A phenylalanine, the only aromatic residue of the site, lies among leucines and alanines on a mostly helical surface, with a glutamate and an aspartate adding negative charge. This surface belongs to a PucR family transcriptional regulator from Solirubrobacter, and its partner here is an 88-residue minibinder.

The target, possibly one domain of the full protein: MTASLTPALALEFITALSADIRAGIVLGAGGEHLAGPAALAEAARALPDAPHLEGGTARGAVFAARDERHTIVVVTGPFALPRVTRLDLETALSALGGQTSPTGPPQRLDDPLVSAVLRAV

The starting binder: SLSEEEKKERLREIFSQLLNQAAKNGETNKFRAQGALLKVWVKEGGTKEVRKLLEEFVEEAKKISPEARKRAEKIKKEIEELIKEREQ

Backbone model:
Amino acid sequence: MTASLTPALALEFITALSADIRAGIVLGAGGEHLAGPAALAEAARALPDAPHLEGGTARGAVFAARDERHTIVVVTGPFALPRVTRLDLETALSALGGQTSPTGPPQRLDDPLVSAVLRAV
Amino acid sequence: SLSEEEKKERLREIFSQLLNQAAKNGETNKFRAQGALLKVWVKEGGTKEVRKLLEEFVEEAKKISPEARKRAEKIKKEIEELIKEREQ
Repeated sequence: MTASLTPALALEFITALSADIRAGIVLGAGGEHLAGPAALAEAARALPDAPHLEGGTARGAVFAARDERHTIVVVTGPFALPRVTRLDLETALSALGGQTSPTGPPQRLDDPLVSAVLRAV
Repeated sequence: SLSEEEKKERLREIFSQLLNQAAKNGETNKFRAQGALLKVWVKEGGTKEVRKLLEEFVEEAKKISPEARKRAEKIKKEIEELIKEREQ
């Protein structure tokens, strides 16, 4: 059996683990809001269905990771290191009880999707 | 709802599993994860438990390398500052 953090504690964990996390949200498999600011939920649900997402502007960056049961979306400052941030998201998914880390190259987010998430923060 | 003792035991189980997983990506990742988990516990009000774990955290790093010890000492100092902020 695998013990796991609650969604709220997983957000606390990634915020402590990763540099420059400004906001984050956890969604369930069907887009259910499990933790984080409710204002982020609609923008986070609008993101593409891919294992890893990333995009940024001069004002900030958005990263997301997804497995079979959860999606985590975080907002960082513009200088967060993408590879380290992806690793941190994978660790946070594991903290939620994920058995297998998502793999593959990240899908790039279009600027309107990034802006929508940043405006919701 | 879980009792305080059940919460503590569950968090220790989670810590062990996450640290084993984090170690697969190197010792630095393991120490970052361990430090983050201890910080989470401090924020949840577990300052007494975290204080007991800080020495063990550093002792384990001593067994690995001087670089691991140095990083663990830095993380310990950060956690001690967080504990001080919580107790004020």

All structures and outcomes here are computed, so experiments might tell a different story.

The binder's second helix lies across that phenylalanine, target Phe13, while its first helix meets the target's N-terminal loop and the stretch from target Leu87 to Ala95. Each variant is made from the working design, the best so far, and compared with it. Residues belong to the binder unless marked as the target's.

## Variant 1: positions 29 and 32

Problem: What do p.Asn29Asp and p.Arg32Val do in the second helix?

Solution: The variant is predicted to bind far worse, with no reliable placement on the target. Asn29 only grazes target Leu87, but Arg32 forms a salt bridge with target Asp88, rests on target Leu17 and hydrogen-bonds to its backbone. Valine cannot make those polar links, and Asp29 adds negative charge near an acidic residue, so either substitution could be responsible.

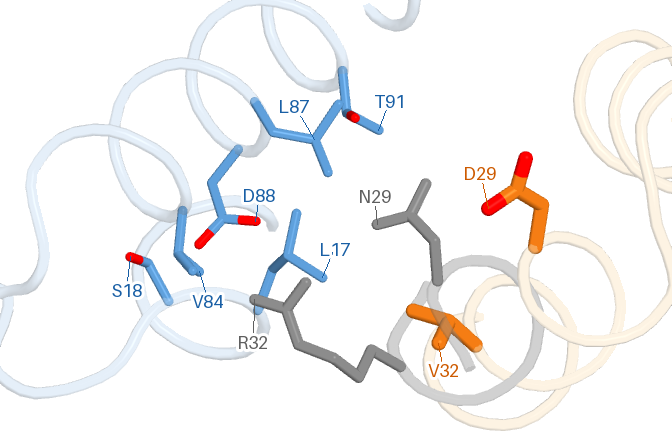
p.Asn29Asp and p.Arg32Val overlaid on the earlier pose, with old side chains gray, new ones orange, and target residues, including Leu17, Leu87 and Asp88, blue. These views use one predicted model apiece and draw its polar contacts as dashes; the description keeps to bonds found in a majority of the models.

## Variant 2: position 40

Problem: How does p.Val40Asn fare, further along that helix?

Solution: Predicted affinity is much lower, and the binder's position becomes uncertain. Val40 sits against target Glu12 and Phe13, and a polar amide is probably a poor cover for the aromatic ring.

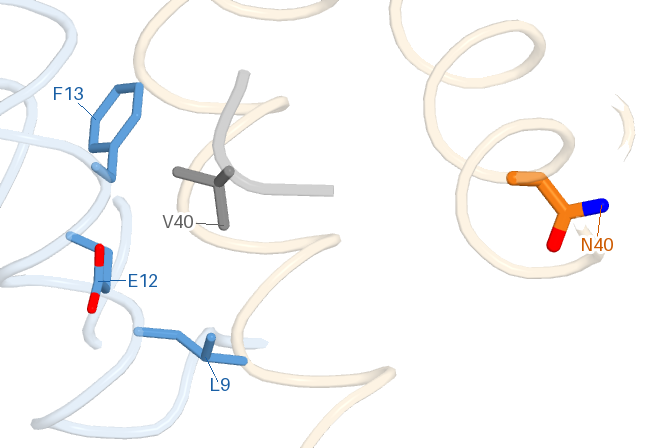
p.Val40Asn overlaid on the earlier pose, beside target Leu9, Glu12 and Phe13.

## Variant 3: positions 40 and 43

Problem: What happens with p.Val40Ile and p.Lys43Phe together?

Solution: The pair is computed to be strongly unfavorable, leaving no trustworthy complex. Isoleucine adds bulk where Val40 meets target Phe13, while phenylalanine removes a positive charge lying just within reach of target Glu12. This variant cannot separate the two effects.

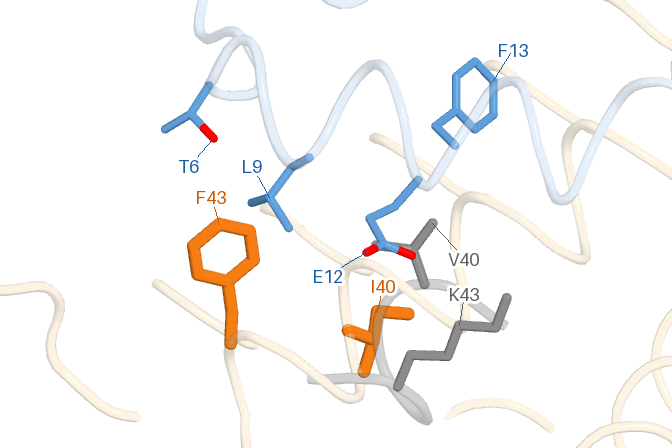
p.Val40Ile and p.Lys43Phe overlaid on the earlier pose, near target Leu9, Glu12 and Phe13.

## Variant 4: positions 37 and 40

Problem: What if p.Val40Ile comes with p.Leu37Ala instead?

Solution: Predicted affinity is about unchanged, and neither substitution is kept. Ile40 preserves the contacts with target Glu12 and Phe13, while Ala37 gives up most of leucine's contact with the ring. This casts suspicion on Phe43 in the previous variant, although the smaller Ala37 may simply make room for isoleucine.

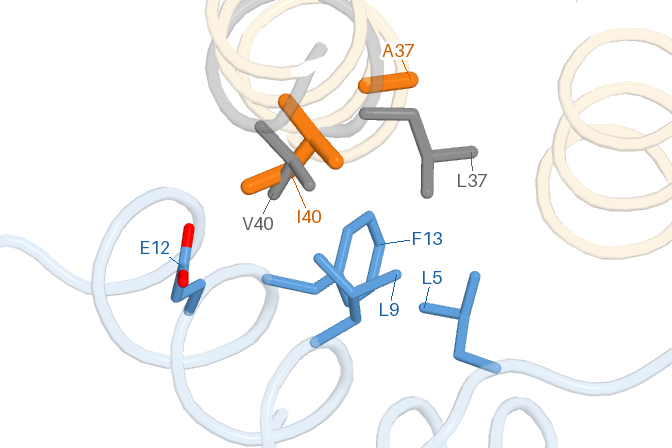
p.Leu37Ala and p.Val40Ile with target Leu5, Leu9, Glu12 and Phe13.

## Variant 5: positions 17 and 36

Problem: How does p.Gln17Met in the first helix combine with p.Ala36Gly in the second?

Solution: The modelled interaction gets much weaker and loses its defined geometry. Gln17 merely brushes target Thr2 and Ala3, whereas Ala36 nestles among target Phe13, Ala16 and Leu17. Glycine removes that methyl group and tends to loosen helices, making it the likelier, though unproven, cause.

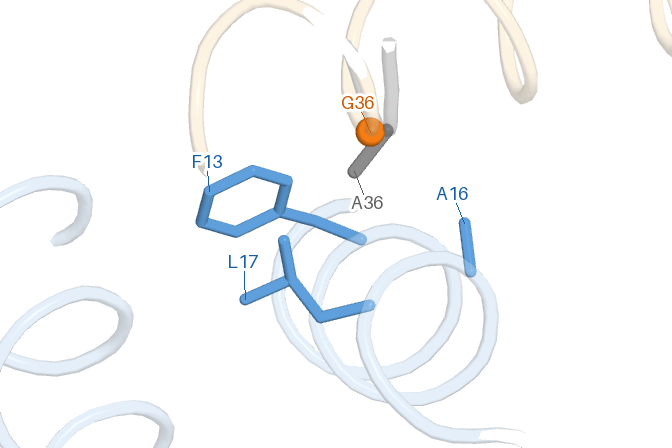
p.Ala36Gly among target Phe13, Ala16 and Leu17.

## Variant 6: positions 36 and 37

Problem: What comes of the larger side chains in p.Ala36Arg and p.Leu37Tyr?

Solution: This design is predicted to bind far worse and cannot be placed with confidence. Ala36 and Leu37 both lie against target Phe13, so the extra bulk plausibly pushes the helix away.

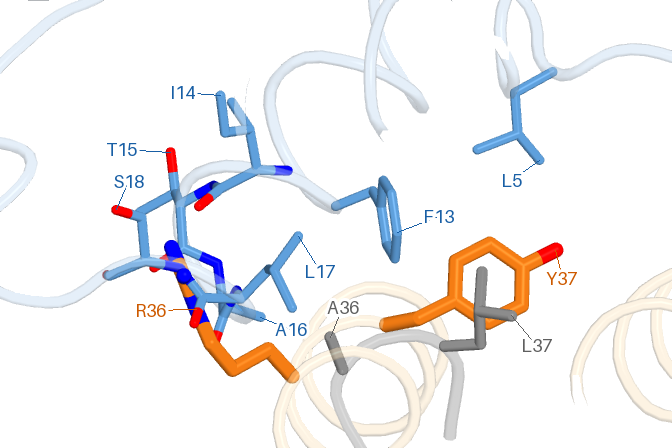
p.Ala36Arg and p.Leu37Tyr overlaid on the earlier pose, near target Leu5, Phe13, Ala16 and Leu17.

## Variant 7: position 36

Problem: What does p.Ala36Ser do alone?

Solution: It is computed to be strongly unfavorable, again without a dependable binding mode. Serine adds only a hydroxyl, which suggests that the nonpolar niche formed by target Phe13, Ala16 and Leu17 offers it neither room nor a good hydrogen-bond partner.

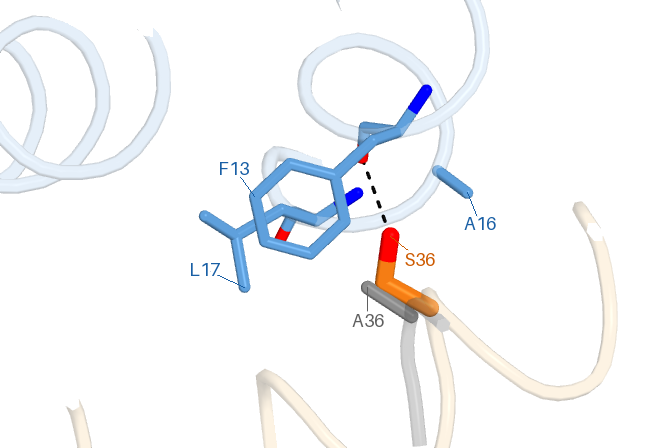
p.Ala36Ser facing target Phe13, Ala16 and Leu17.

## Variant 8: position 18

Problem: How does the first helix respond to p.Leu18Val?

Solution: Predicted affinity is higher, and Val18 enters the working design. Leucine contacts target Ser94 and Ala95; valine keeps the latter, while Gln21 now settles against target Ser94. The shorter side chain may let the helix seat more comfortably.

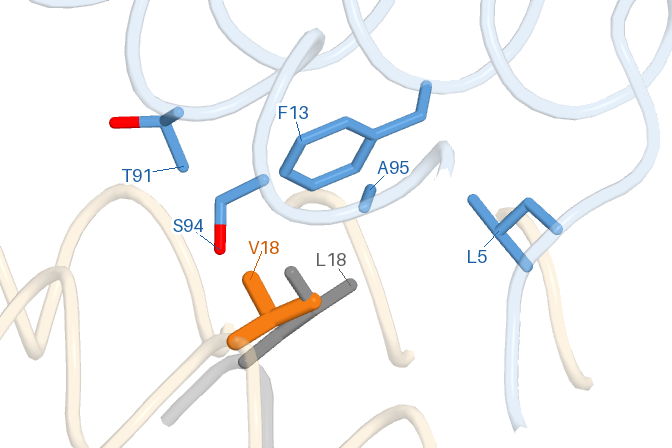
p.Leu18Val with target Leu5, Phe13, Ser94 and Ala95.

## Variant 9: position 33

Problem: What is the effect of p.Ala33Met in the second helix?

Solution: The modelled interaction gets much weaker. Methionine presses on target Phe13, Leu17 and Thr91, which alanine hardly reaches. However, Gln21 leaves target Ser94, Asn25 leaves target Leu87, and Arg32 loses its hydrogen bond to the target backbone. The longer side chain seems to act as a wedge, gaining local contact at its neighbors' expense.

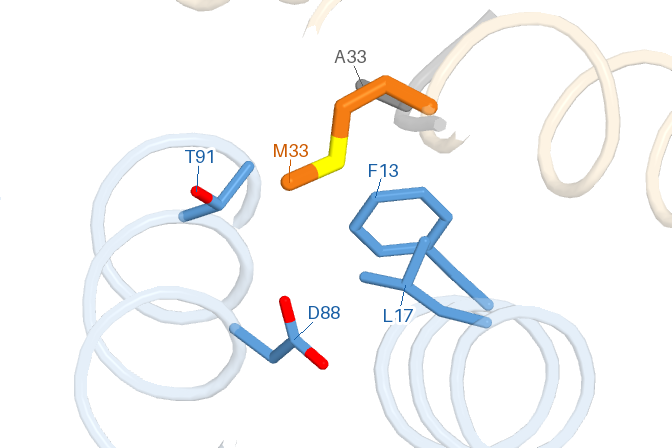
p.Ala33Met with target Phe13, Leu17, Asp88 and Thr91.

## Variant 10: position 43

Problem: What does p.Lys43Arg change?

Solution: The swap is computed to be roughly neutral, so Lys43 stays. Both side chains are positive, and both only skim target Glu12.

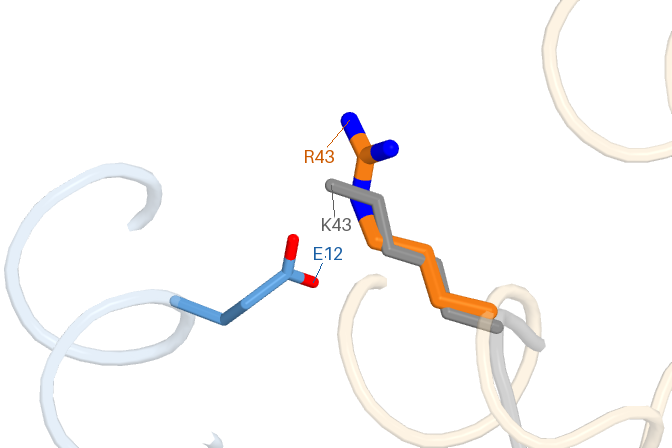
p.Lys43Arg beside target Glu12.

## Variant 11: positions 18 and 25

Problem: How do p.Val18Leu and p.Asn25Ser fare in the first helix?

Solution: The variant is predicted to bind worse. Ser25 still meets target Leu87, as asparagine does, but Leu18 reclaims target Ser94 and Gln21 loses it. Undoing variant 8 probably explains the decline, though serine may contribute.

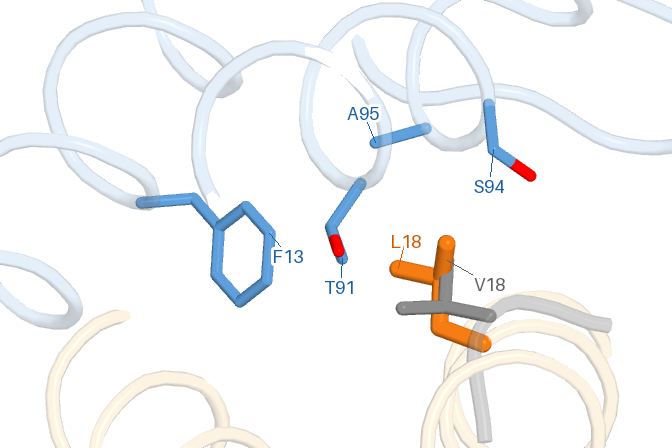
p.Val18Leu near target Phe13, Thr91, Ser94 and Ala95.

## Variant 12: positions 18 and 39

Problem: What follows from p.Val18Ser and p.Lys39Val, one in each helix?

Solution: Predicted affinity is far lower, and no credible arrangement emerges. Serine puts a polar group where Val18 meets target Ala95, and valine may lack the reach that brings Lys39 to target Ala16. Either loss could matter.

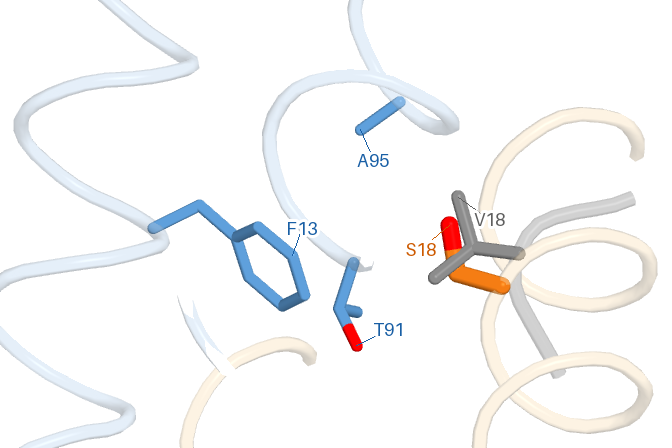
p.Val18Ser near target Phe13, Thr91 and Ala95.

## Variant 13: positions 17 and 21

Problem: What about p.Gln17Asn and p.Gln21Ile, a turn apart in the first helix?

Solution: The pair is computed to be favorable, and both join the working design. Where Gln17 makes only glancing contact, Asn17 hydrogen-bonds to the backbone of target Ala3. Ile21 extends glutamine's contact with target Ser94 to target Thr91 and Ala95, whose methyl groups suit a hydrophobic partner. Val18 meanwhile shifts from target Ala95 to target Leu5. Both substitutions look useful, but neither can be credited alone.

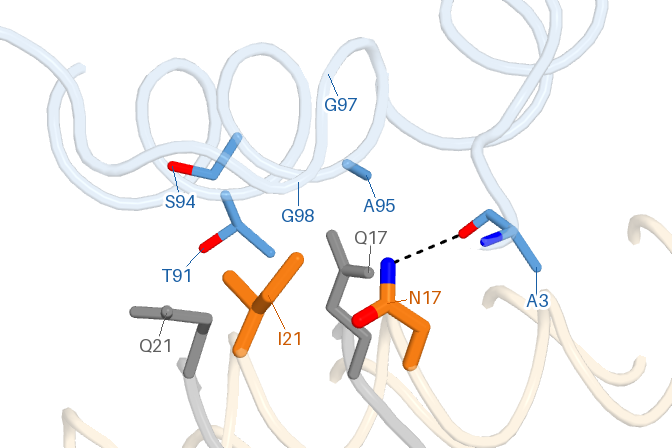
p.Gln17Asn and p.Gln21Ile with target Ala3, Thr91, Ser94 and Ala95.

## Variant 14: positions 22 and 36

Problem: How does the design take p.Ala22Ser with p.Ala36Val?

Solution: It is predicted to bind much worse. Position 22, in the first helix, stays at the fringe of target Thr91, and Val36 keeps alanine's partners. Yet Ile21 loses target Ala95 as Val18 regains it, Lys39 loses target Ala16, and Val40 loses target Phe13. The branched valine probably props the second helix up, though it is not tested alone.

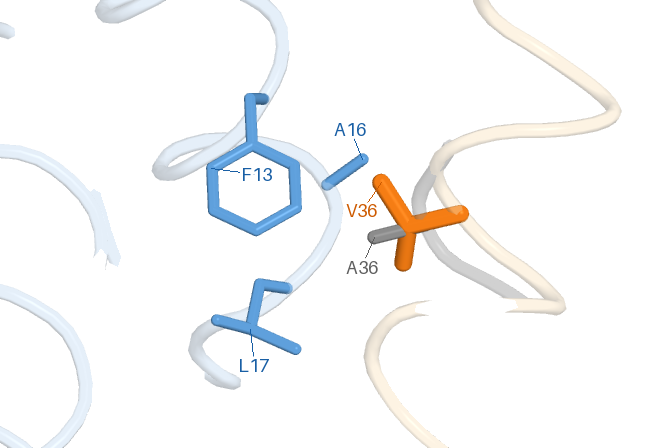
p.Ala36Val against target Phe13, Ala16 and Leu17.

## Variant 15: position 14

Problem: What does p.Ile14Gly do to the first helix's side of the interface?

Solution: The modelled interaction holds about steady, and Ile14 is retained. Isoleucine lies along target Ala3, Ser4 and Leu5, a loop that glycine scarcely reaches, and Ile21 also loses target Ala95. Phe15 comes into contact with target Leu5, which may compensate.

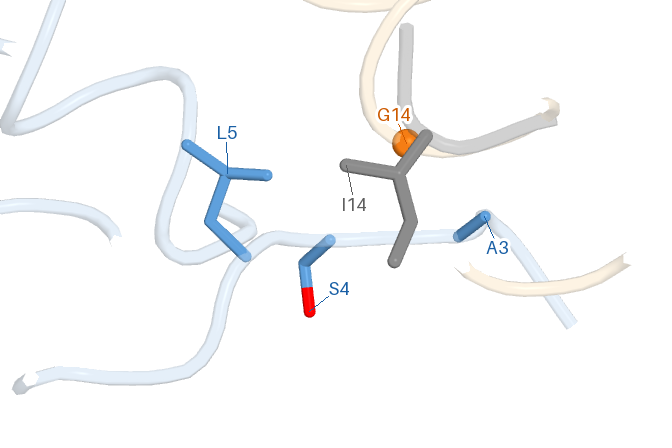
p.Ile14Gly beside target Ala3, Ser4 and Leu5.

## Variant 16: position 29

Problem: Where does p.Asn29Glu leave the design?

Solution: Predicted affinity is about the same, so Asn29 remains. Asparagine lightly touches target Leu87, Asp88 and Thr91. Glutamate leans more fully on target Leu87 but brings its negative charge near target Asp88, and the two effects may cancel.

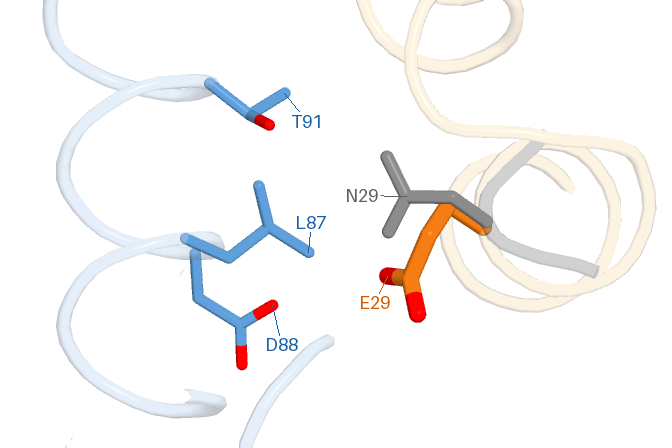
p.Asn29Glu with target Leu87, Asp88 and Thr91.

## Variant 17: position 17

Problem: How does p.Asn17His compare?

Solution: The substitution is computed to be unfavorable. Histidine keeps the hydrogen bond to the backbone of target Ala3 and adds packing against that residue, so the contacts do not explain the result.

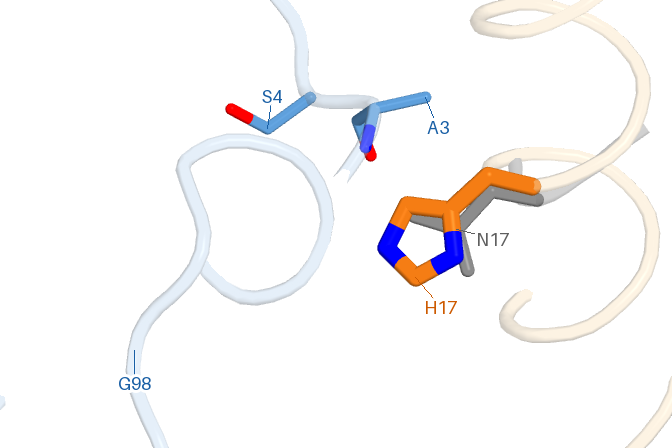
p.Asn17His near target Ala3, Ser4 and Gly98.

## Variant 18: position 44

Problem: What happens with p.Glu44Leu, late in the second helix?

Solution: The modelled interaction gets stronger, and Leu44 is carried forward. Glu44 rests on target Leu9 with its charge close to target Glu12. Leucine keeps the nonpolar contact, and Lys43 now forms a salt bridge with target Glu12. Removing the acid likely relieves repulsion and frees the lysine to pair across the interface.

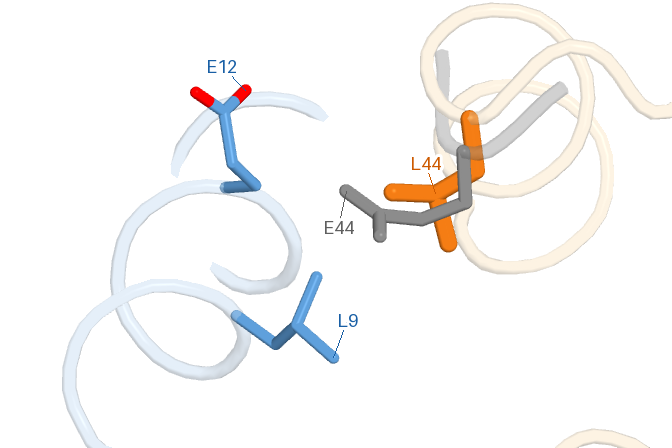
p.Glu44Leu beside target Leu9 and Glu12.

## Variant 19: position 46

Problem: What does p.Gly46Ser do in the loop after the second helix?

Solution: The variant is predicted to bind worse, and Gly46 stays. Neither residue has a lasting contact with the target, but Leu44 loses target Leu9. Glycine may permit a backbone turn that holds the helix end in place.

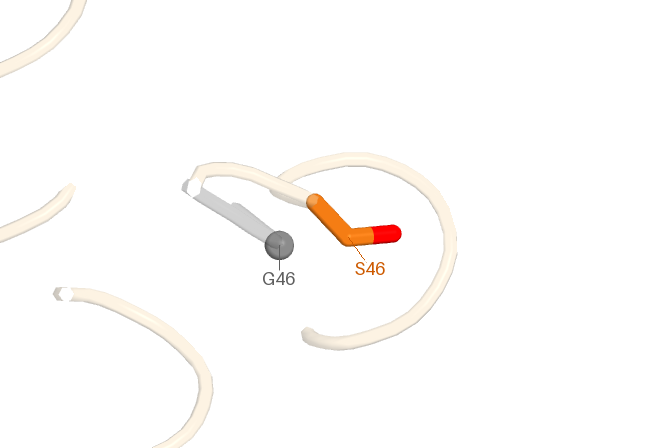
p.Gly46Ser, with no target residue close enough to draw.

## What this target wants

The best design overall is variant 18, which carries p.Gln17Asn, p.Leu18Val, p.Gln21Ile and p.Glu44Leu and is predicted to bind far better than the start, with a confidently modelled interface.

Its sequence: SLSEEEKKERLREIFSNVLNIAAKNGETNKFRAQGALLKVWVKLGGTKEVRKLLEEFVEEAKKISPEARKRAEKIKKEIEELIKEREQ

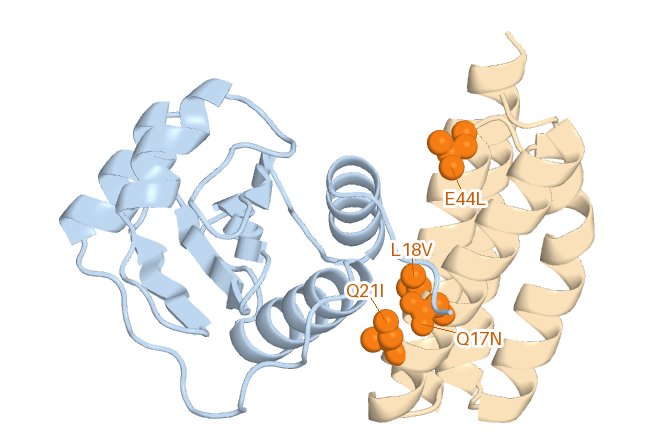
The final complex, with the target pale blue, the binder pale orange and side chains that differ from the start as orange spheres.

The predictions favor a second helix that lies close over target Phe13, with small alanines at 33 and 36 and a hydrophobic residue such as valine at 40. Positive charges flank this core, Arg32 pairing with target Asp88 and Lys43 with target Glu12, while Leu44 covers target Leu9. In the first helix, they favor compact Val18, together with Asn17 for the backbone of target Ala3 and Ile21 for the patch around target Ser94. Positions 14, 29 and 37 appear more forgiving.

The same predictions argue against extra bulk at 33 or 36, polar groups at 36 or 40, an acid at 44, and serine in place of Gly46. Losing Arg32 also looks risky, though it is only tested in a pair. On this surface, a side chain seems most useful when it fits without lifting its neighbors off the target.